Editing an antibody Fv against immunity protein 8

Our target is immunity protein 8 of a polymorphic toxin system from Gammaproteobacteria.

Here is its sequence: MYARVKNIMSPDLDYGSFPDDPENCCVLIEVEIGPSESKGAEVFSFEVVTPAVVKSLPAPSWLRGYLLLPEFSWAGIEEAVNNLVAQCTGSDWGEVSNKLSRTLGWEFEGYEPHAT

And here is the starting Fv, with each chain numbered sequentially: VH: QVQLQESGPGLVKPSETLSLTCTVSGGSVLGRGAYSGWIRQPPGKGLEWIGSIRLGPITSYNPSLKSRVTISVDTSKNQFSLKMNSMTAADTAVYYCARTPDYSENPDEYRFRHGFAYWGQGTLVTVSS VL: QSALTQPPSVSGAPGQRVAISCTGSSANISSNSYVHWYQQLPRTAPKLLIYGNSNRASGVPDRFSGSQSGTSASLVITGLQPEDEADYFCQSRDSSSQRVVFGTGTKVTVL

Predicted structure:
């Protein structure tokens, strides 16, 4: 099973616009990803960060859910997400979405029913 | 659980600078994906966003206040602060600090660019001679 | 200046349904933005009620619901209770600047 990016957006910026300082920014990106052969999708997320922002992270920090770019660009974001999605294949959507969630934030992440 | 508490003077003379501090507990002041903000409410009126700070640190300000507002962070004290110059009677208000959740606090909330889930109790600042 | 318009007041009897509108420009409310709602009881800080257009914050009763369509959002309270008498504010972000914009506020009166 192959996945495809169905939509890329940001709640912070209109698609195609830029933050005030593209070289010093932290921007939330949401992507809709689903099976290539169907219309369904789930929401994944990450933050685009530039080097100055990474340097200011509390240390130590795990960096899952970040995309490091030298400067903000929608083309760079699209290329990175498409490359990631192309590498995340599996027998079903559950396997694919689990692989995606190793890198991206997933809308169902962290939900676990209490065991008895 | 994140908790916020404002501190600072309740009385400021006209033309002087207001200085307020918000102490964050139960989470980092520069938490991932979180916005820490200052919001004010004049008596009997609505809410006005003053500005926010996030990881970077990156600040954003209300354009109508930007010329006289500075928001800063002190990570060693887990605090963020507001300075507002040239206070007038029109600046008399309850001042709140408020905070959105961190990236990892709730799986459903990260996607939605969180509302301000955490608020301080507010501090009344009166501008009077 | 407020960029989101709300009615100044709405009222209803206990058990009734009330709706509060929140209208902005396309820069403030669109398919790319999320609207949040706050309840403010007298002399207290605002409390997050609805986030991301339609999601209830923890502990908020299901008689509160939110929605968004076009450049408008709506908060609906069904089964109105005396304790719902409060001020209600919507909030969004400006799509070009990450700036926060609050609504003008609506007083809900329970008759």
């Amino acid at each position: 099973m192959y996945a495809r990016v169905k939509n890329i957006m940001s709640p912070d910026l209109d698609y195609g616009s830029f933050p005030d300082d593209p070289e010093n920014c932290c921007v939330l990106i949401e992507v809709e990803i689903g099976p290539s052969e169907s219309k369904g999708a789930e929401v994944f997320s990450f933050e685009v960060v530039t080097p100055a922002v990474v340097k200011s992270l509390p240390a130590p920090s795990w960096l899952r859910g970040y995309l490091l770019l030298p400067e903000f660009s929608w083309a760079g974001i699209e290329e990175a997400v498409n490359n990631l999605v192309a590498q995340c294949t599996g027998s079903d959507w559950g396997e694919v979405s689990n692989k995606l969630s190793r890198t991206l934030g997933w809308e169902f992440e962290g939900y676990e029913p209490h065991a008895t | 659980q994140v908790q916020l508490q404002e501190s600072g003077p309740g009385l400021v003379k006209p033309s002087e600078t207001l200085s307020l501090t918000c102490t964050v507990s139960g989470g980092s002041v520069l938490g991932r994906g979180a916005y820490s903000g200052w919001i004010r409410q004049p008596p009997g009126k609505g809410l006005e966003w003053i500005g926010s700070i996030r990881l970077g640190p990156i600040t954003s300000y209300n354009p109508s206040l930007k010329s006289r507002v500075t928001i800063s962070v002190d990570t060693s004290k887990n605090q963020f602060s507001l300075k507002m110059n040239s206070m007038t009677a029109a600046d008399t208000a309850v001042y709140y600090c408020a905070r959105t959740p961190d990236y990892s606090e709730n799986p459903d909330e990260y996607r939605f660019r969180h509302g301000f889930a955490y608020w301080g109790q507010g501090t009344l600042v009166t501008v009077s001679s | 200046q407020s960029a989101l318009t709300q009615p100044p007041s709405v009222s209803g009897a206990p058990g009734q349904r009330v709706a509060i509108s929140c209208t902005g420009s396309s820069a403030n409310i669109s398919s790319n933005s999320y609207v949040h709602w706050y309840q403010q009881l007298p002399r207290t800080a605002p409390k997050l009620l609805i986030y991301g257009n339609s999601n209830r914050a923890s502990g908020v009763p299901d008689r509160f619901s939110g929605s968004q369509s076009g450049t408008s959002a709506s908060l609906v309270i069904t089964g109105l209770q005396p304790e719902d008498e409060a001020d209600y504010f919507c909030q969004s972000r400006d799509s070009s600047s990450q700036r926060v914009v609050f609504g003008t506020g609506t007083k809900v009166t329970v008759l």

Every structure and outcome that follows is a computed prediction, untested by experiment.

We begin with heavy F112Q, in CDR-H3, and predicted affinity for the target is reduced. The phenylalanine only grazes target Glu30, yet with glutamine the complex cannot be placed reliably. Perhaps the ring supports the loop's shape, since so faint a contact hardly explains the loss. We keep phenylalanine.

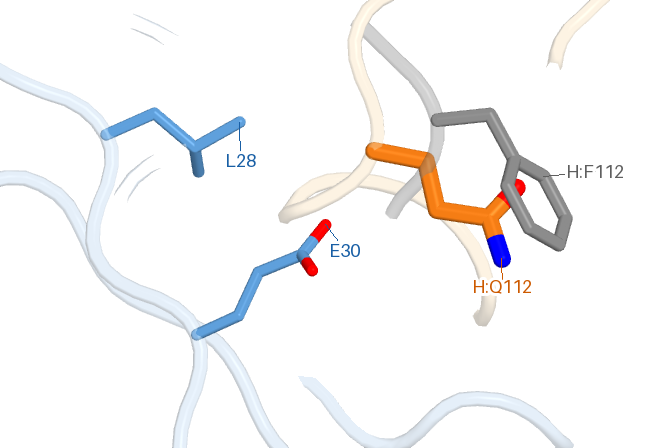
Heavy F112Q is overlaid on the earlier pose near target Leu28 and Glu30, with the old side chain gray, the new one orange and target residues blue. Throughout, dashed lines are the polar contacts of just the one model drawn; the text follows the consensus of the predictions, so the two can differ.

When light R93Y is introduced into CDR-L3, predicted binding improves greatly. Arginine hardly reaches target Asp12, whereas tyrosine packs against it. Nearby, light Ser95 gains contact with target Leu13, though the heavy chain gives up some packing. A ring that fits seems worth more here than an opposite charge that scarcely engages. This becomes the best design so far.

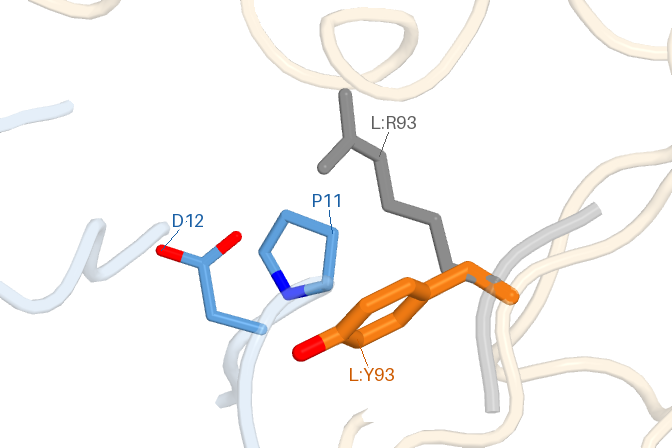
Light R93Y is shown beside target Pro11 and Asp12.

Under heavy E109Y, in CDR-H3, modelled binding is essentially unaffected. The glutamate has no stable partner, while tyrosine rests against target Glu47 and hydrogen-bonds to it. But the pose shifts, and heavy Arg32 in CDR-H1 loses its salt bridge to that same residue. Gain and loss may cancel, and we do not adopt the edit at this step.

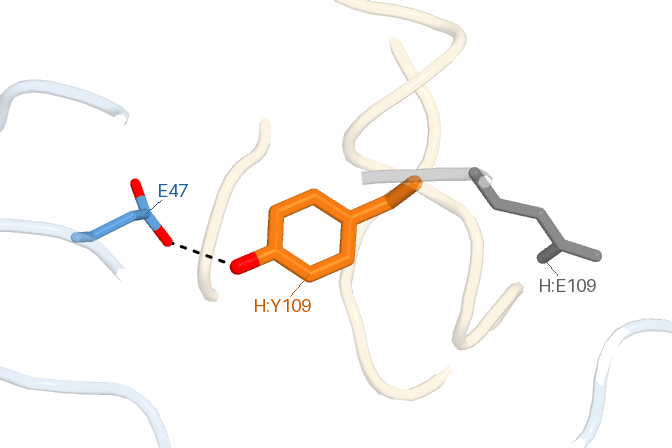
Heavy E109Y is shown in the new pose with target Glu47.

After heavy D108R, one residue earlier, the antibody is expected to hold the target about as tightly as the best design so far. Aspartate sits near the like charge of target Glu107. Arginine removes that mismatch and hydrogen-bonds to the backbone of target Glu109. That sounds helpful, so the contacts do not explain the tie. The design stays as it is.

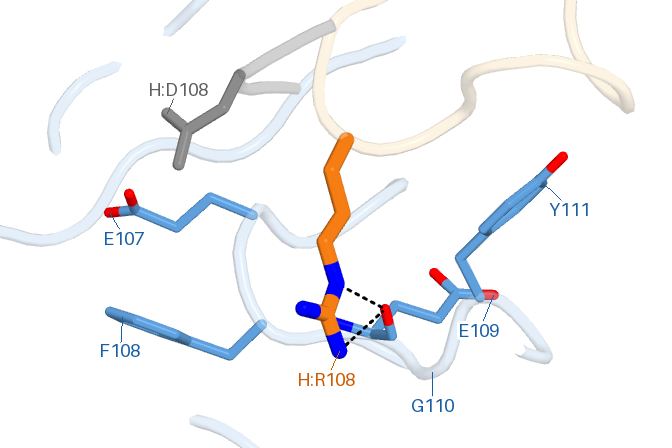
Heavy D108R is shown in the new pose along target Glu107 to Tyr111.

The light S95F variant, in CDR-L3, is predicted to associate about as readily as the best design so far. Serine touches target Leu13 and hydrogen-bonds to Asp14. Phenylalanine trades that bond for packing along target Pro11 to Asp14. Other contacts form, but the salt bridge from heavy Arg32 to target Glu47 goes. It looks like an even exchange, and serine stays.

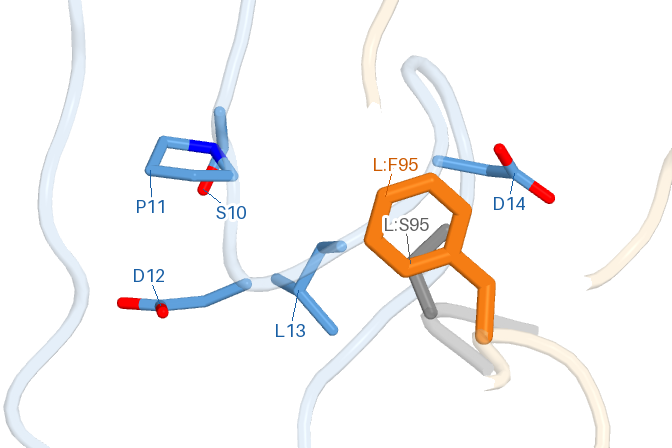
Light S95F is shown beside target Ser10 to Asp14.

Computed affinity after light Q98I, in the same loop, is reduced. Glutamine brushes target Asp12, Leu13 and the stretch from Phe18 to Asp20, while isoleucine finds no lasting contact. This partly acidic patch probably suits a flexible polar side chain better than a branched hydrophobic one. We keep glutamine.

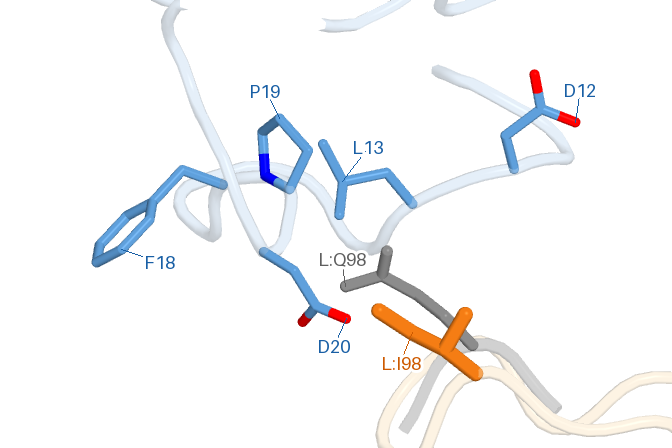
Light Q98I is shown with target Asp12, Leu13, Phe18, Pro19 and Asp20.

When heavy L55R in CDR-H2 is introduced together with heavy Y103W and N106T in CDR-H3, predicted binding declines sharply. Beforehand, heavy Leu55 lies against target Leu57, heavy Tyr103 has no consistent contact, and heavy Asn106 skims target Trp106 and Glu107. Afterward there is no trustworthy pose to inspect. Putting a charge against a leucine is a plausible culprit, but we cannot separate the edits, and we drop them all.

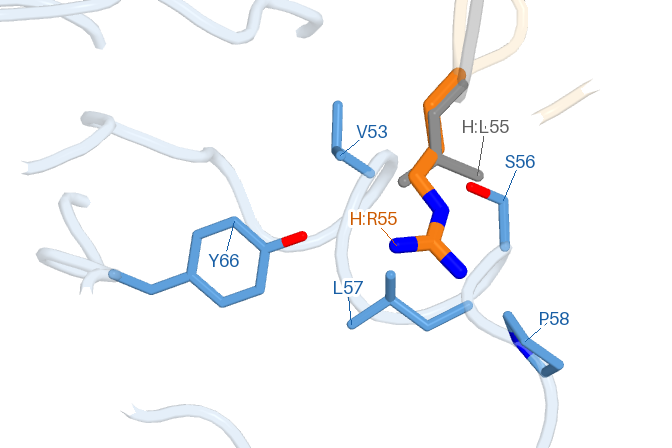
Heavy L55R is overlaid on the earlier pose near target Val53, Leu57 and Tyr66.

Under heavy L55I alone, predicted binding is about the same. Isoleucine preserves the contact with target Leu57 and also reaches Val53. This hydrophobic spot appears to accept either shape, and leucine remains.

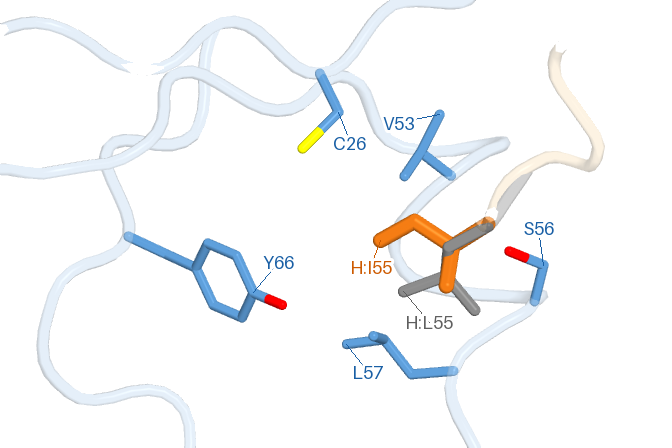
Heavy L55I is shown with target Val53, Ser56 and Leu57.

After heavy D108G, back in CDR-H3, the modelled hold on the target is about as tight as before. Glycine removes the acid near target Glu107 and only lightly meets that loop. Heavy Arg111 gains a salt bridge to target Glu107, and light Gln98 bonds to the backbone of target Asp12. Since neither removing nor reversing the charge helps on its own, the repulsion is probably minor. We leave this edit behind.

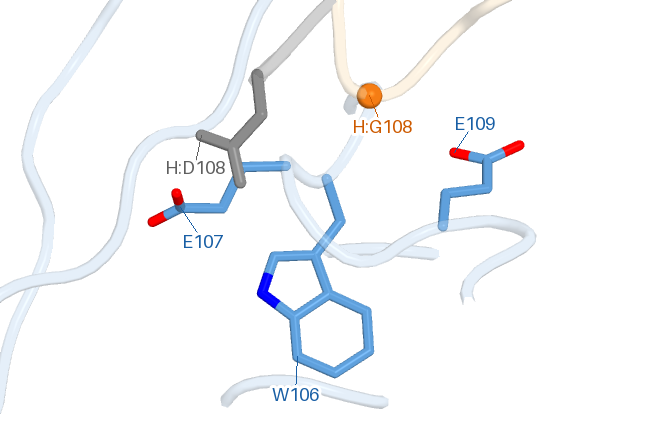
Heavy D108G is shown in the new pose with target Trp106, Glu107 and Glu109.

The next step combines heavy P57T in CDR-H2, heavy N106S in CDR-H3 and light N32R in CDR-L1, and this variant is predicted to associate less readily than the best design so far. Both heavy positions make only glancing contacts before and after, while light Arg32 settles against target Met9, which asparagine merely brushes. The pose shifts: heavy Arg54 replaces heavy Arg32 as the salt-bridge partner of target Glu47, and heavy Gly56 loses its backbone hydrogen bond to target Ser56. Losing the neighboring proline's rigidity might contribute, but no edit is isolated. We set the combination aside.

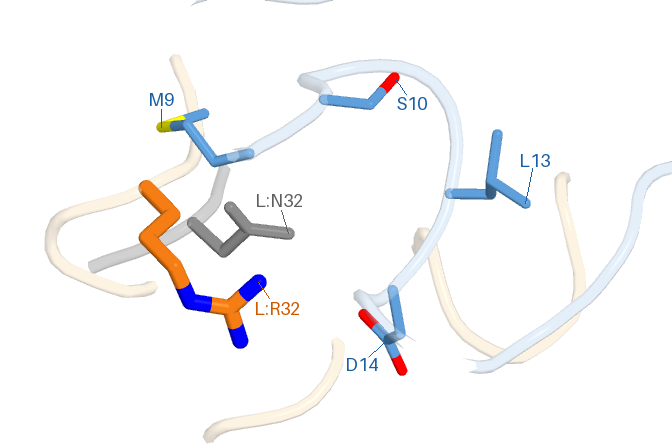
Light N32R is shown with target Met9, Ser10, Leu13 and Asp14.

Predicted affinity after heavy I58N, in CDR-H2, is greatly reduced. Isoleucine packs against target Cys25, and asparagine instead hydrogen-bonds to the backbone of target Cys26. The side chains are similar in size, so the likely lesson is that a new hydrogen bond does not repay the lost hydrophobic contact. Isoleucine stays.

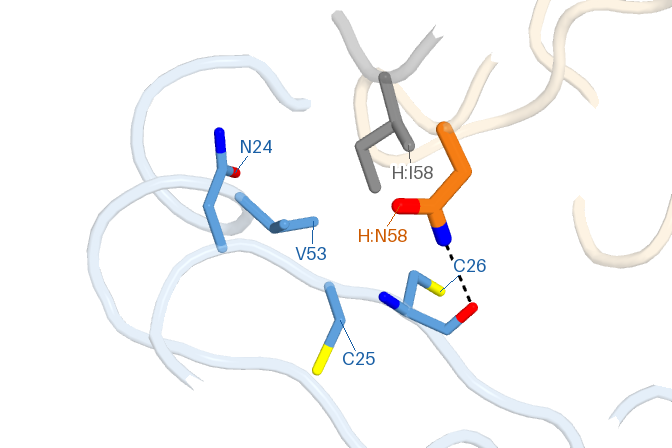
Heavy I58N is shown with target Asn24, Cys25, Cys26 and Val53.

When heavy R54F goes into the same loop, computed binding declines. Arginine hydrogen-bonds to the backbone of target Cys26, and phenylalanine can only lean on that residue. Its neighbors gain packing, but heavy Gly56 again loses its bond to target Ser56. Here the hydrogen bonds seem to matter more than added packing, and we keep arginine.

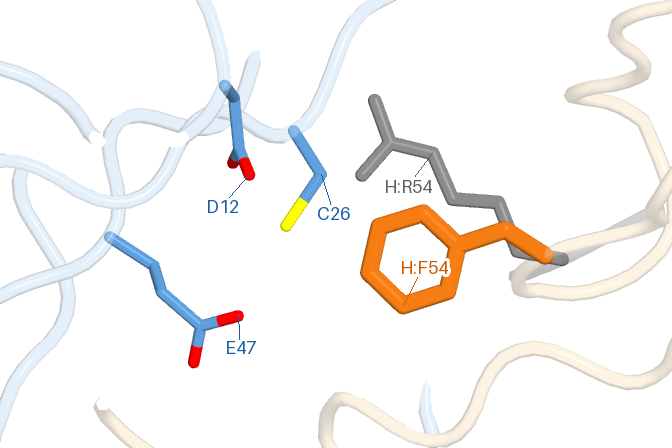
Heavy R54F is shown with target Asp12, Cys26 and Glu47.

Under heavy Y110N, in CDR-H3, predicted binding is essentially unaffected. Tyrosine covers target Leu28 and Glu47 and hydrogen-bonds to the latter, while asparagine retains only the Leu28 contact. However, heavy Tyr103 now packs against both residues and bonds to target Ser45, which may compensate. The edit is not carried forward.

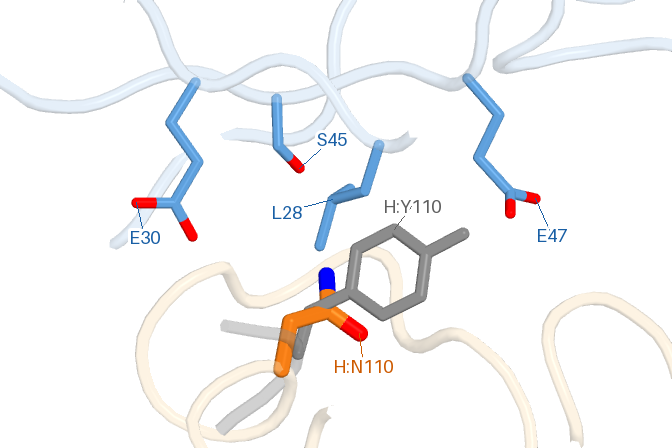
Heavy Y110N is shown with target Leu28, Glu30, Ser45 and Glu47.

After heavy R111D in CDR-H3, with light Y93R and Q98E in CDR-L3, the antibody is expected to hold the target far more loosely than the best design so far. No dependable pose emerges. The edits remove the tyrosine that helped at target Asp12, and they put acids where heavy Arg111 approached target Glu30 and light Gln98 approached target Asp12 and Asp20. Lost packing and charge repulsion could both contribute. We discard the set.

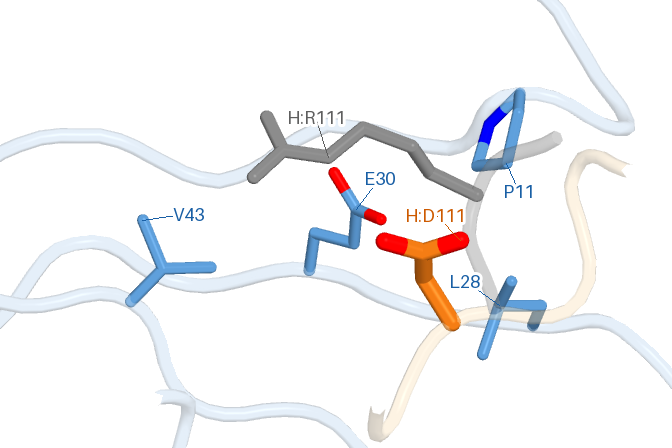
Heavy R111D is overlaid on the earlier pose near target Leu28, Glu30 and Val43.

The variant with heavy N106S, E109Y and Y110Q, all in CDR-H3, is predicted to associate more readily than the best design so far. Serine gives up asparagine's faint contacts, the new tyrosine just reaches target Glu47, and glutamine stays against target Leu28 while releasing Glu47. Heavy Arg54 takes over the salt bridge to that acid from heavy Arg32. Heavy Ile58 gains packing against target Val53, as does light Tyr34 against target Pro11. Heavy E109Y alone was neutral, so the benefit may depend on the combination. We carry all three forward.

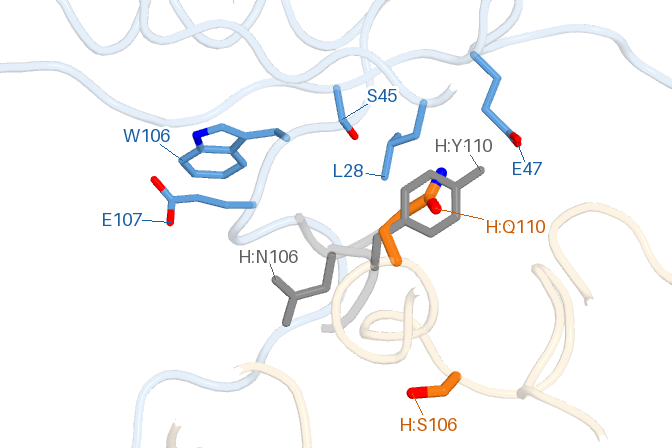
Heavy Y110Q and N106S are shown with target Leu28, Ser45, Glu47, Trp106 and Glu107.

Predicted affinity after heavy D108R and H114Y in CDR-H3, together with light N32R in CDR-L1, is improved. Heavy Asp108 has no stable contact by now, whereas arginine bonds to the backbone of target Glu109 and lies against Tyr111. Heavy Tyr114 keeps histidine's hydrogen bond to target Asp12 and adds packing. Light Arg32 rests on target Met9, as asparagine does in this background. Meanwhile, target Glu47 loses its salt bridge with heavy Arg54 and gains a hydrogen bond from heavy Tyr109. The added packing may explain the gain, though no single edit can take the credit. We keep them all.

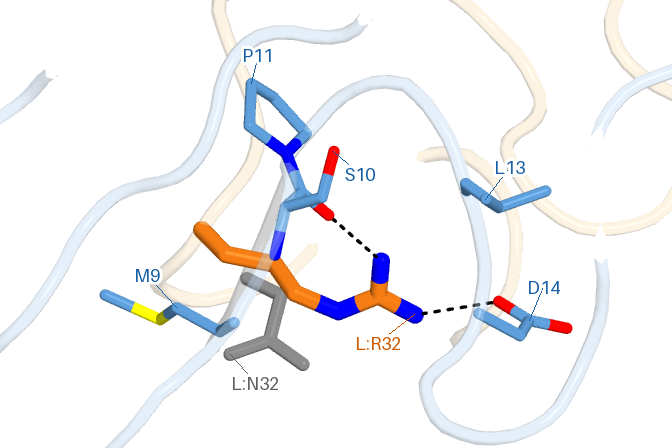
Light N32R is shown with target Met9, Ser10, Pro11, Leu13 and Asp14.

That gives us the best design overall, predicted to bind far better than the start. It carries heavy N106S, D108R, E109Y, Y110Q and H114Y, with light N32R and R93Y.

Here is its sequence: VH: QVQLQESGPGLVKPSETLSLTCTVSGGSVLGRGAYSGWIRQPPGKGLEWIGSIRLGPITSYNPSLKSRVTISVDTSKNQFSLKMNSMTAADTAVYYCARTPDYSESPRYQRFRYGFAYWGQGTLVTVSS VL: QSALTQPPSVSGAPGQRVAISCTGSSANISSRSYVHWYQQLPRTAPKLLIYGNSNRASGVPDRFSGSQSGTSASLVITGLQPEDEADYFCQSYDSSSQRVVFGTGTKVTVL

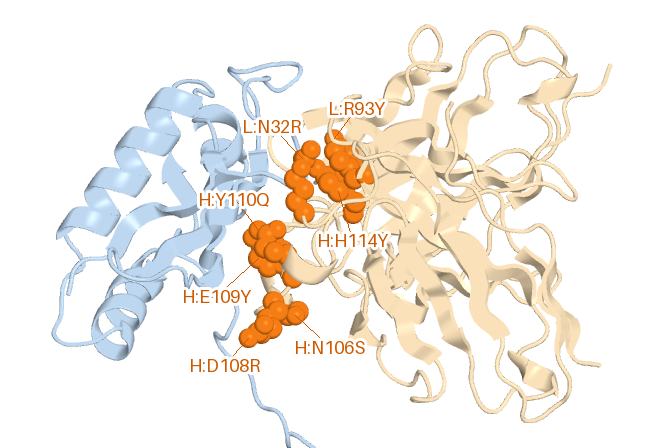
The final complex is shown with the target pale blue, the antibody pale orange and the side chains that differ from the start as orange spheres.

So what does this target want? Around its Asp12, the predictions favor aromatic packing alongside polar partners. Light Tyr93 is the clearest single gain, and heavy Tyr114 and a salt bridge from heavy Arg113 join it there. Close by, they favor glutamine over isoleucine at light position 98.

In CDR-H2, they favor hydrophobic side chains at heavy positions 55 and 58, facing target Leu57, Val53 and Cys25. Leucine or isoleucine serves at 55, and isoleucine at 58. These are flanked by hydrogen bonds from heavy Arg54 to the backbone of target Cys26, and from the backbone of heavy Gly56 to target Ser56.

Around target Leu28 and Glu47 there is more freedom. The favored arrangement uses heavy Tyr109, Gln110 and Arg113, which between them offer packing, hydrogen bonds and positive charge. Further out, heavy Arg32 engages target Tyr66 and the backbone near it, and heavy Arg108 reaches target Tyr111.

The predictions argue against small polar replacements such as asparagine for heavy Ile58, against giving up the ring of heavy Phe112, and against trading the hydrogen bonds of CDR-H2 for bulk. More tentatively, because those edits came in groups, they argue against a charge at heavy position 55 and against new acids facing this already acidic surface.